# Reshaping a minibinder against the phosphatase NudJ

Let's begin with a tryptophan. It sits in a loop of our target, the bacterial phosphatase NudJ, in a site that also offers hydrophobic strand residues, several arginines and a helix bearing glutamates.

Here is the target: MEASREYPARPMIGVGVVLWQGDRLLLVRRGKPPRAGQWSLPGGLQELGETTVEAALREVREETGVECRILGLVDIVDAIVPDANGRVRYHYTLLDFVAEWVSGEARADSDADAVAWIRRDEAAHYLEWSETLRIIDQSVTMRPTASRP

And here is our starting minibinder, 68 residues long: SKIAAALEKVKKEGDKKLIYELMDVIIDEMANEEVDDNDPEVKEAMKFLDKNGGYGYIVFFILFLIFR

Co-folded model of the target and the binder:
């Protein structure tokens, strides 16, 4: 538990990626406590010196071994949580990208203990959060028409 | 518990400040390992946050980033 993430001097940037190959998108399962066994989009924090696209590509590579091409930015989510006194305790800007698979066989790595290529209509079986499902649905319209199922 | 009490307050009043308080309590208790994802009160509160403004995603992502 790193207290350094509380009360930041400025917002921190997180990235997530809806990664498509054909009619399937790639999910990762967290292997480390807490939250072990939970599925999510691949993603993580932007590091100093990276563009947001570089961070997205790095996180996908680290967690899954896949190379992908970013197609665009699906949405930005302001994750702001004040404490009881109104002081901002957590502040992240979350960037959700859509990408297409380029190469590599997906395998779990880094913080992940499993990967899965799932169809769009299976997403609600893996993912709890309505916002993640909305972002996945929105990403479909950003893909080339020939790539859509 | 603190999470259950915060959830009851927001259900009664629906105030956005109380939503933030619920979010903060969940994050704090999980960061300090007082509860985990399998706690029924955490699950109930997260489901409420998801259905009432999509705040579950925010809490989930913050916890994910804290515990990298």

Every structure and binding effect I describe is computed rather than measured. The binder's fourth helix makes most of the contacts, with help from the second and third. We compare each design with the best so far, which I call the template.

## K47->R

Binder K47, in helix 3, has no lasting contact with the target. The K47->R variant shows unchanged predicted binding. Arginine keeps the charge and finds no steady partner either, so the template stays.

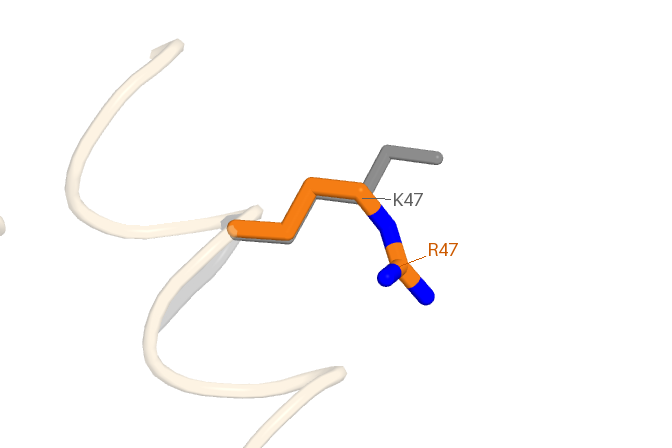
K47->R, with no target residue near enough to draw; close-ups show old side chains in gray, new ones in orange and target residues in blue. Here and below, any dashes link polar atoms that lie close in one sampled model; only those that persist from model to model count as bonds in the text.

## F67->Y

Binder F67, in helix 4, rests against target P34, while its backbone hydrogen-bonds to target R30. With F67->Y, the binder is expected to bind just as strongly. Tyrosine keeps both contacts, and its hydroxyl apparently adds nothing. We keep phenylalanine.

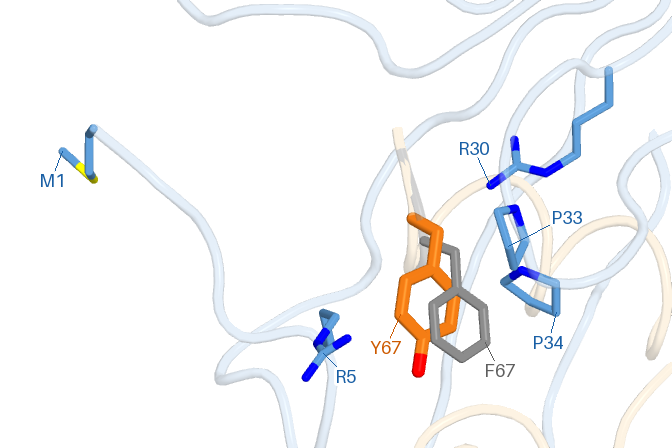
F67->Y beside target R30, P33 and P34.

## D24->N

In helix 2, binder D24 forms a salt bridge with target R89 and lies against target D83. Predicted affinity for D24->N is a large improvement over the template.

Asparagine hydrogen-bonds to target R89 and to the backbone of target P82. The likely explanation is that an amide escapes repulsion from the neighbouring target aspartate, and can donate a hydrogen bond where a carboxylate cannot. This becomes our template.

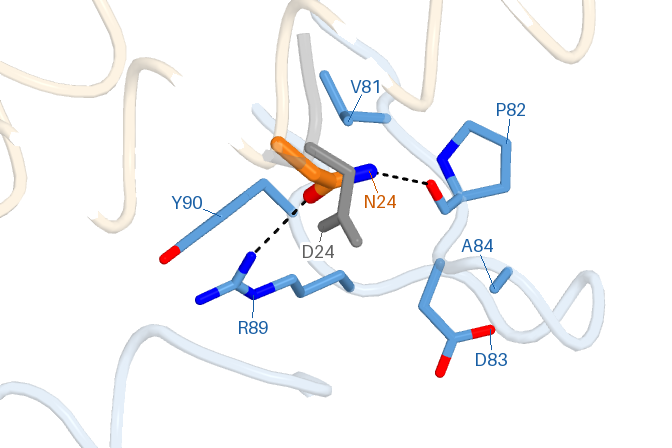
D24->N among target P82, D83 and R89.

## D50->H

Binder D50, in helix 3, touches our tryptophan, target W129, and hydrogen-bonds to the side chain and backbone of target S130. The D50->H variant is predicted to bind worse. Histidine still bonds to the serine side chain, but loses the backbone bond and the tryptophan contact. A compact carboxylate probably fits this helix start better, and we keep it.

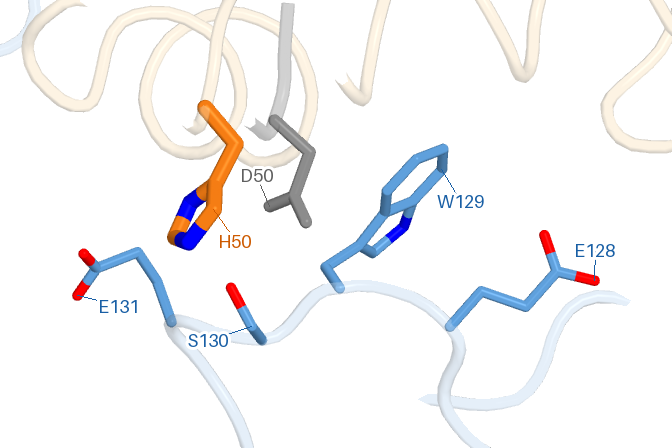
D50->H near target W129, S130 and E131.

## A4->E + N24->S + M30->L + D37->A

Binder A4 has no steady contact, N24 bonds to target P82 and R89, and M30 touches target R35. The binder's loop residue D37 pairs with that arginine and meets target Q38. The computed verdict on this combination is reduced binding.

E4 stays unengaged, S24 loses the hydrogen bonds, and L30 moves to target P34. A37 gains a backbone bond to that proline but gives up the salt bridge. The lost polar contacts are plausible causes, though we cannot separate them.

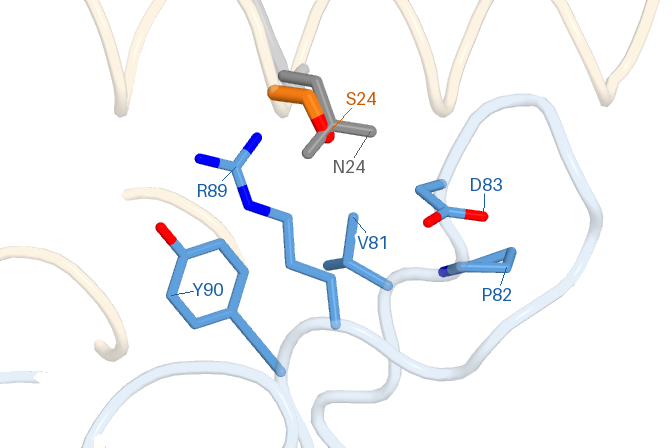
N24->S facing target P82, D83 and R89.

## N24->S + M30->L + L65->F + I66->F

Now the same mutations at 24 and 30 join two in helix 4. Binder L65 nestles against target G44, L45 and Y92, with a backbone bond to target R5; I66 touches target R5 and Y90. This variant shows poorer predicted binding.

S24 bonds only to target R89, and L30 makes little contact. F66 adds target Y92, but F65 is left with just target G43 and G44. Extra aromatic bulk may not repay what is lost, and the template stands.

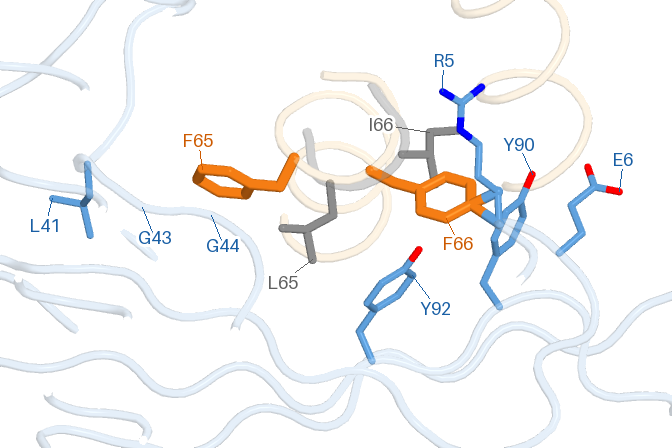
L65->F + I66->F amid target R5, G43, G44, Y90 and Y92.

## Y20->I + F60->V + F61->Y + L65->M

Binder Y20 leans on target P82, F60 spans target R35, S40 and W129, and F61 meets target L94. If we mutate these along with L65, the binder is expected to bind far less strongly.

The pose shifts. I20 and Y61 keep their partners, and Y61 adds a hydrogen bond to target D96, but V60 retains only target W129 and M65 only target G44. Thinner packing along helix 4 is a likely cause.

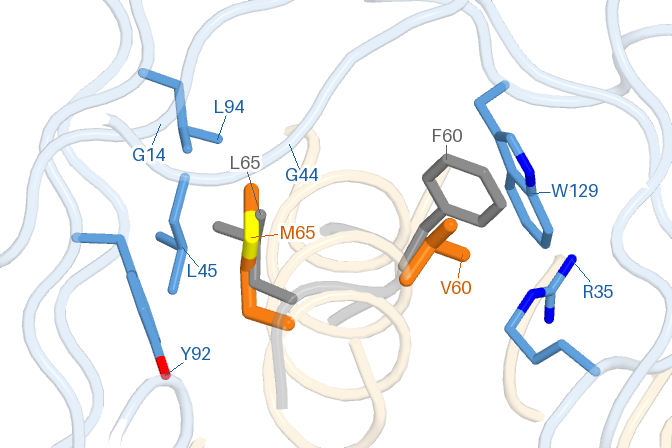
L65->M + F60->V with target R35, G44, L45, Y92 and W129.

## I27->V + F61->W + I66->M + R68->Y

Binder I27 and I66 both touch target Y90, and F61 touches target L94. The terminal R68 pairs with target E59 and E63 and bonds to the backbone of target G43. Predicted affinity shows no real departure from the template.

V27 and M66 still reach target Y90, while W61 extends to target G14, V15 and G16. Y68 trades the arginine's contacts for a backbone bond to target R5. Gains may offset losses; nothing carries forward.

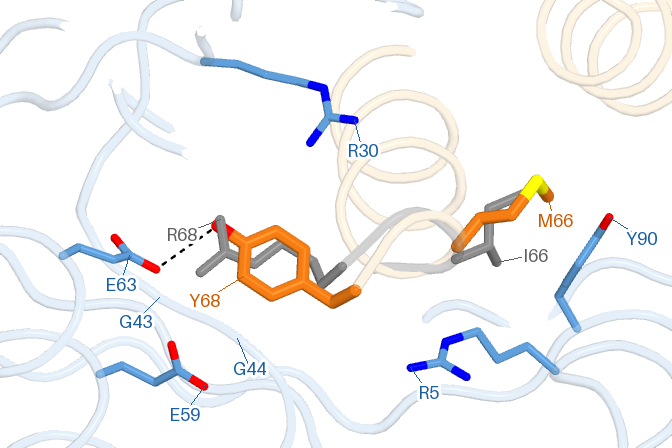
R68->Y + I66->M near target R5, E59, E63 and Y90.

## R68->K

What about changing only binder R68, beside those target glutamates? The R68->K variant is predicted to bind about as well. Lysine preserves the arginine's interactions and adds target G44 and a salt bridge to target D111. Either cation seems to serve, so the template stays.

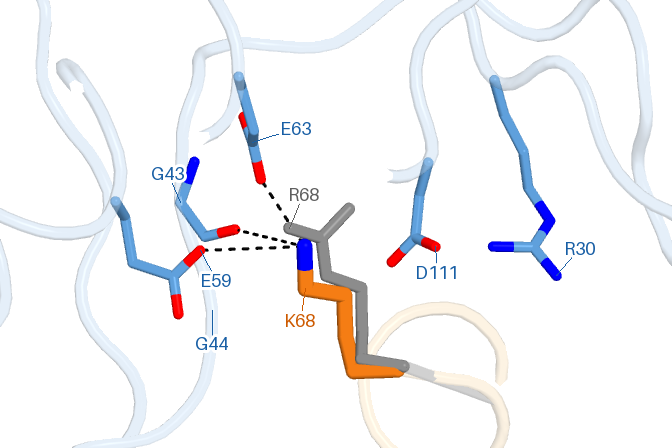
R68->K among target G43, G44, E59, E63 and D111.

## Y20->F + Y57->F + L63->D + L65->F

Binder Y57 lies against target V77, E131, T132 and I135 and hydrogen-bonds to target D96, while L63 touches target R35. Y20 and L65 have the contacts we've seen. The computed verdict on these mutations is reduced binding.

F20 keeps target P82, and D63 gains a salt bridge with target R35. But F57 has no hydroxyl to offer target D96, and F65 touches only target G44. Those losses may outweigh the new charge pair.

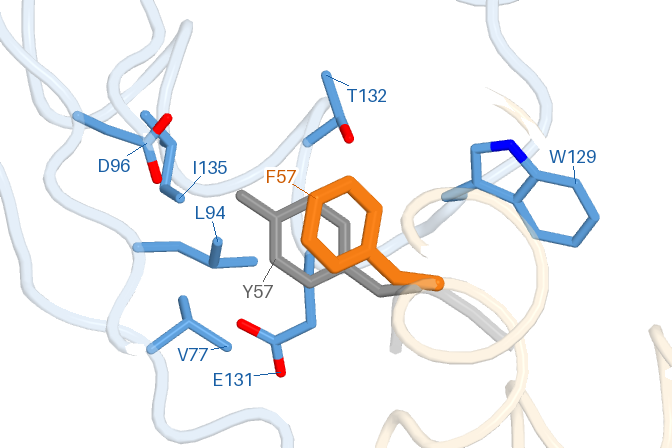
Y57->F surrounded by target V77, L94, D96, W129 and E131.

## N24->T + M30->L + D36->S + L65->F

We return to binder N24 by target R89, M30 by target R35 and L65 by target Y92, adding D36, a loop residue without a steady partner. This variant shows essentially unchanged predicted binding, and isn't kept.

T24 and L30 only graze the target, S36 stays free, and F65 meets target G43 and G44. The contacts don't explain this tolerance. It does caution us against blaming M30->L or L65->F alone for earlier declines.

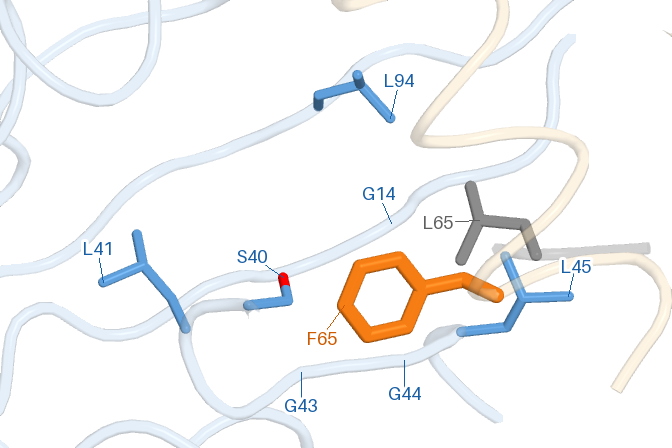
L65->F beside target G43, G44 and L45.

## G56->A + F64->E + F67->L + R68->K

Binder G56 scarcely reaches target W129, F64 lies against target G43, F67 against target P34, and R68 pairs with the target glutamates. With all four mutated, the binder is expected to bind more strongly.

A56 sets its methyl against the tryptophan. E64 forms a salt bridge with target R35 and a hydrogen bond to target S40, L67 adds contact with that arginine, and K68 keeps the glutamates. Elsewhere, binder K43 pairs with target E128. Closer packing and matched charges probably both help, but the credit belongs to the set, which becomes our template.

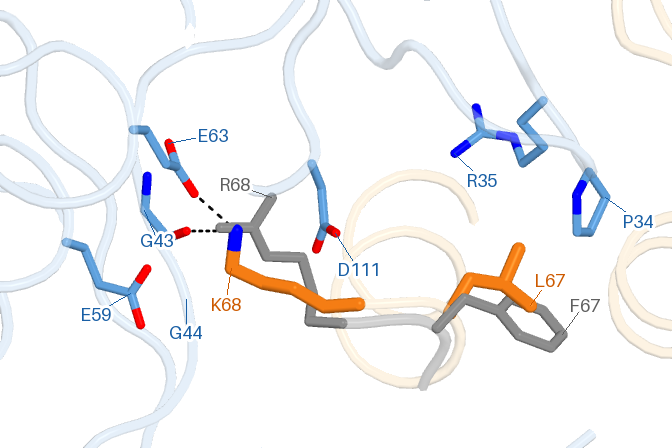
R68->K + F67->L with target P34, R35, E59 and E63.

## K47->R

In this template, binder K47 just brushes target W129. Predicted affinity for K47->R is about level with the template. Arginine now lies against the tryptophan and pairs with target E128, yet those contacts bring no clear benefit. We keep lysine.

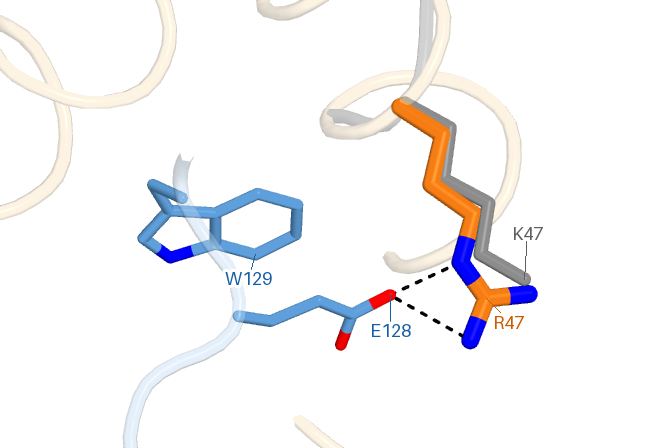
K47->R next to target E128 and W129.

## D28->L + E33->R + A56->K + E64->D

Binder D28 pairs with target R89, E33 touches target P34, A56 meets target W129, and E64 holds target R35 and S40. This variant is predicted to bind far worse.

R33 keeps its proline contact, but L28 loses the salt bridge and K56 leaves the tryptophan, as does binder M46. The shorter D64 keeps target R35 but misses S40. Lysine may be too large here, although several losses coincide.

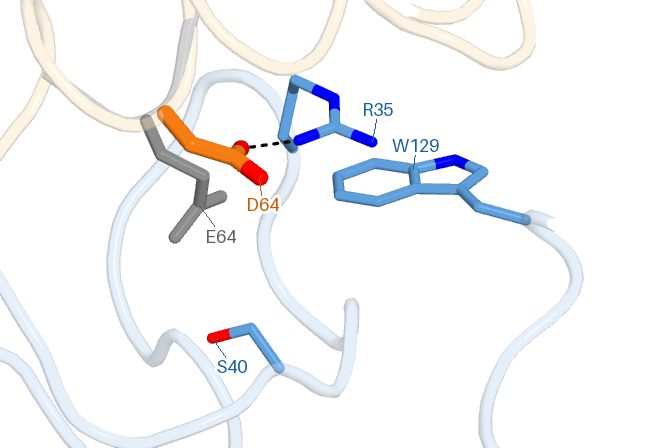
E64->D near target R35, S40 and W129.

## K43->L + I62->L + E64->K + K68->Q

Binder K43, E64 and K68 all make salt bridges, while I62 sits against target V81, Y90 and Y92. The computed verdict on this combination is about unchanged binding, so the template stays.

L43 and Q68 lose their bridges, and L62 settles against target A79 and Y92. Notice that K64, with its charge reversed, still bonds to target S40 and now pairs with target E63. It may partly replace the terminal lysine.

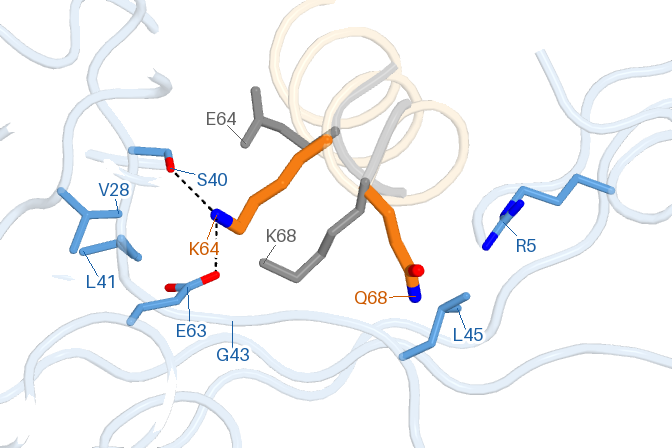
K68->Q + E64->K among target R5, S40, G43 and E63.

## I66->L

Binder I66 contacts target R5 and Y90. The I66->L variant shows unchanged predicted binding. Leucine still meets the tyrosine, and its backbone bonds to the arginine, suggesting that the exact branching matters little. Isoleucine remains.

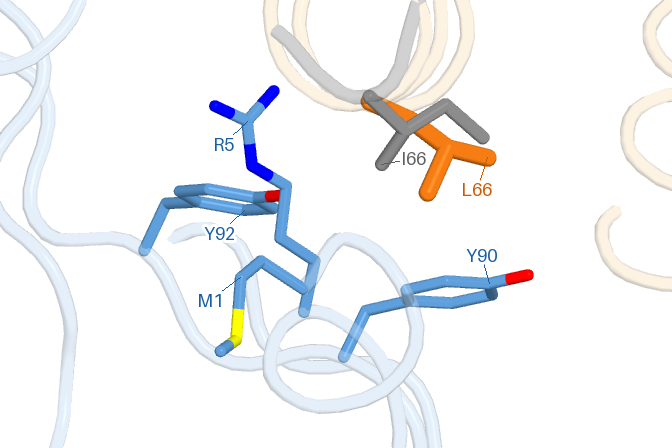
I66->L beside target R5, Y90 and Y92.

## M23->L + D37->E + D50->Q + L67->H

Binder M23 grazes target V81, D37 pairs with target R35, D50 bonds to target S130, and L67 meets target R30, P34 and R35. Make these mutations, and the binder is expected to bind far less strongly.

The binder shifts position. L23 settles against target V81, but E37 trades its salt bridge for a bond to the arginine's backbone, Q50 loses target S130, and H67 retains only target P34. The loss at 50 echoes D50->H and plausibly contributes.

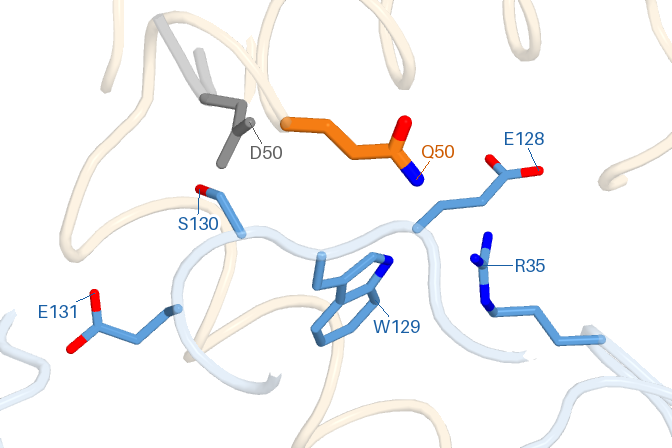
D50->Q facing target E128, W129 and S130.

## N24->Q

Binder N24 hydrogen-bonds to target P82 and R89. The N24->Q variant is predicted to bind about as well. Glutamine preserves both bonds and adds packing against target V81 and R89, so either amide seems to suit. We retain asparagine.

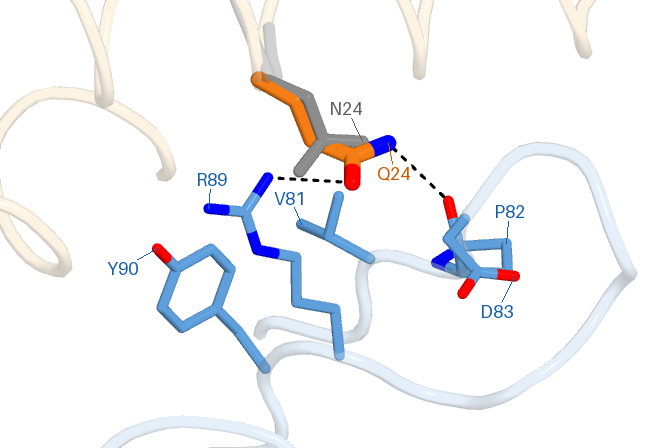
N24->Q with target V81, P82, D83 and R89.

## Y20->W + D37->S + A56->D + L65->V

Binder Y20 touches target P82, D37 engages target R35 and Q38, A56 meets target W129, and L65 reaches target R5, G44, L45 and Y92. Predicted affinity for this combination is a steep decline from the template.

W20 keeps the proline, S37 disengages, and V65 retains only target L45 and Y92. D56 loses the tryptophan and brings negative charge near target E131. That repulsion probably compounds the lost contacts.

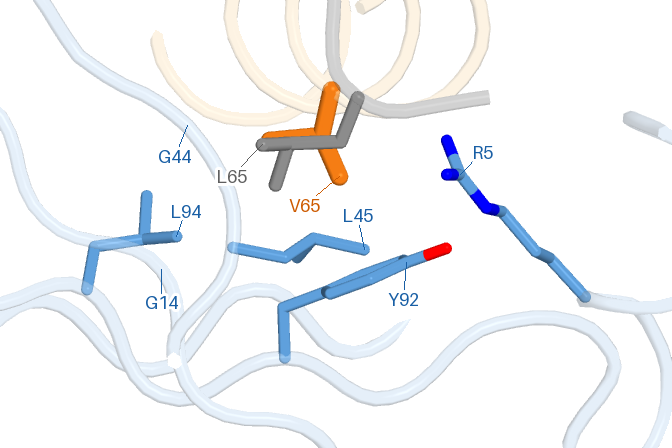
L65->V amid target G44, L45 and Y92.

## D24->N + G56->A + F64->E + F67->L + R68->K

These are the mutations we have carried forward. They give the best design, with a confidently modelled interface and far better predicted binding than the start.

Here is its sequence: SKIAAALEKVKKEGDKKLIYELMNVIIDEMANEEVDDNDPEVKEAMKFLDKNGGYAYIVFFILELILK

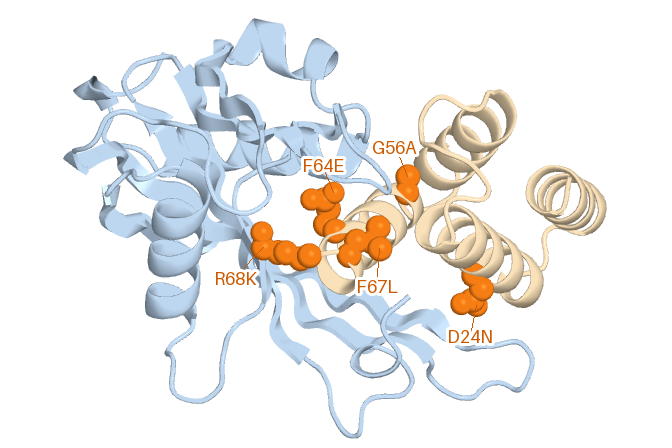
The whole final complex, with the target pale blue, the binder pale orange and side chains that differ from the start as orange spheres.

So what does NudJ want? The predictions most clearly favor a neutral amide at binder position 24, near target D83 and R89, and aspartate at 50, bonding to target S130. Single mutations support both choices.

Helix 4 carries most of the interface, and here the evidence comes largely from combinations. The predictions favor a small nonpolar residue at 56 and phenylalanine at 60 against target W129, tyrosine at 57 for target D96, and hydrophobic side chains at 61, 62 and 65 to 67. They also favor acids at 28 and 37 for the target's arginines, a long charged residue at 64 that reaches target S40, and a cation at 68, although other mutations may make up for losing it.

As for what to avoid, the predictions argue against aspartate at 24 and histidine at 50 and, more tentatively, against charge at 56, serine at 24, or smaller side chains at 60 and 65.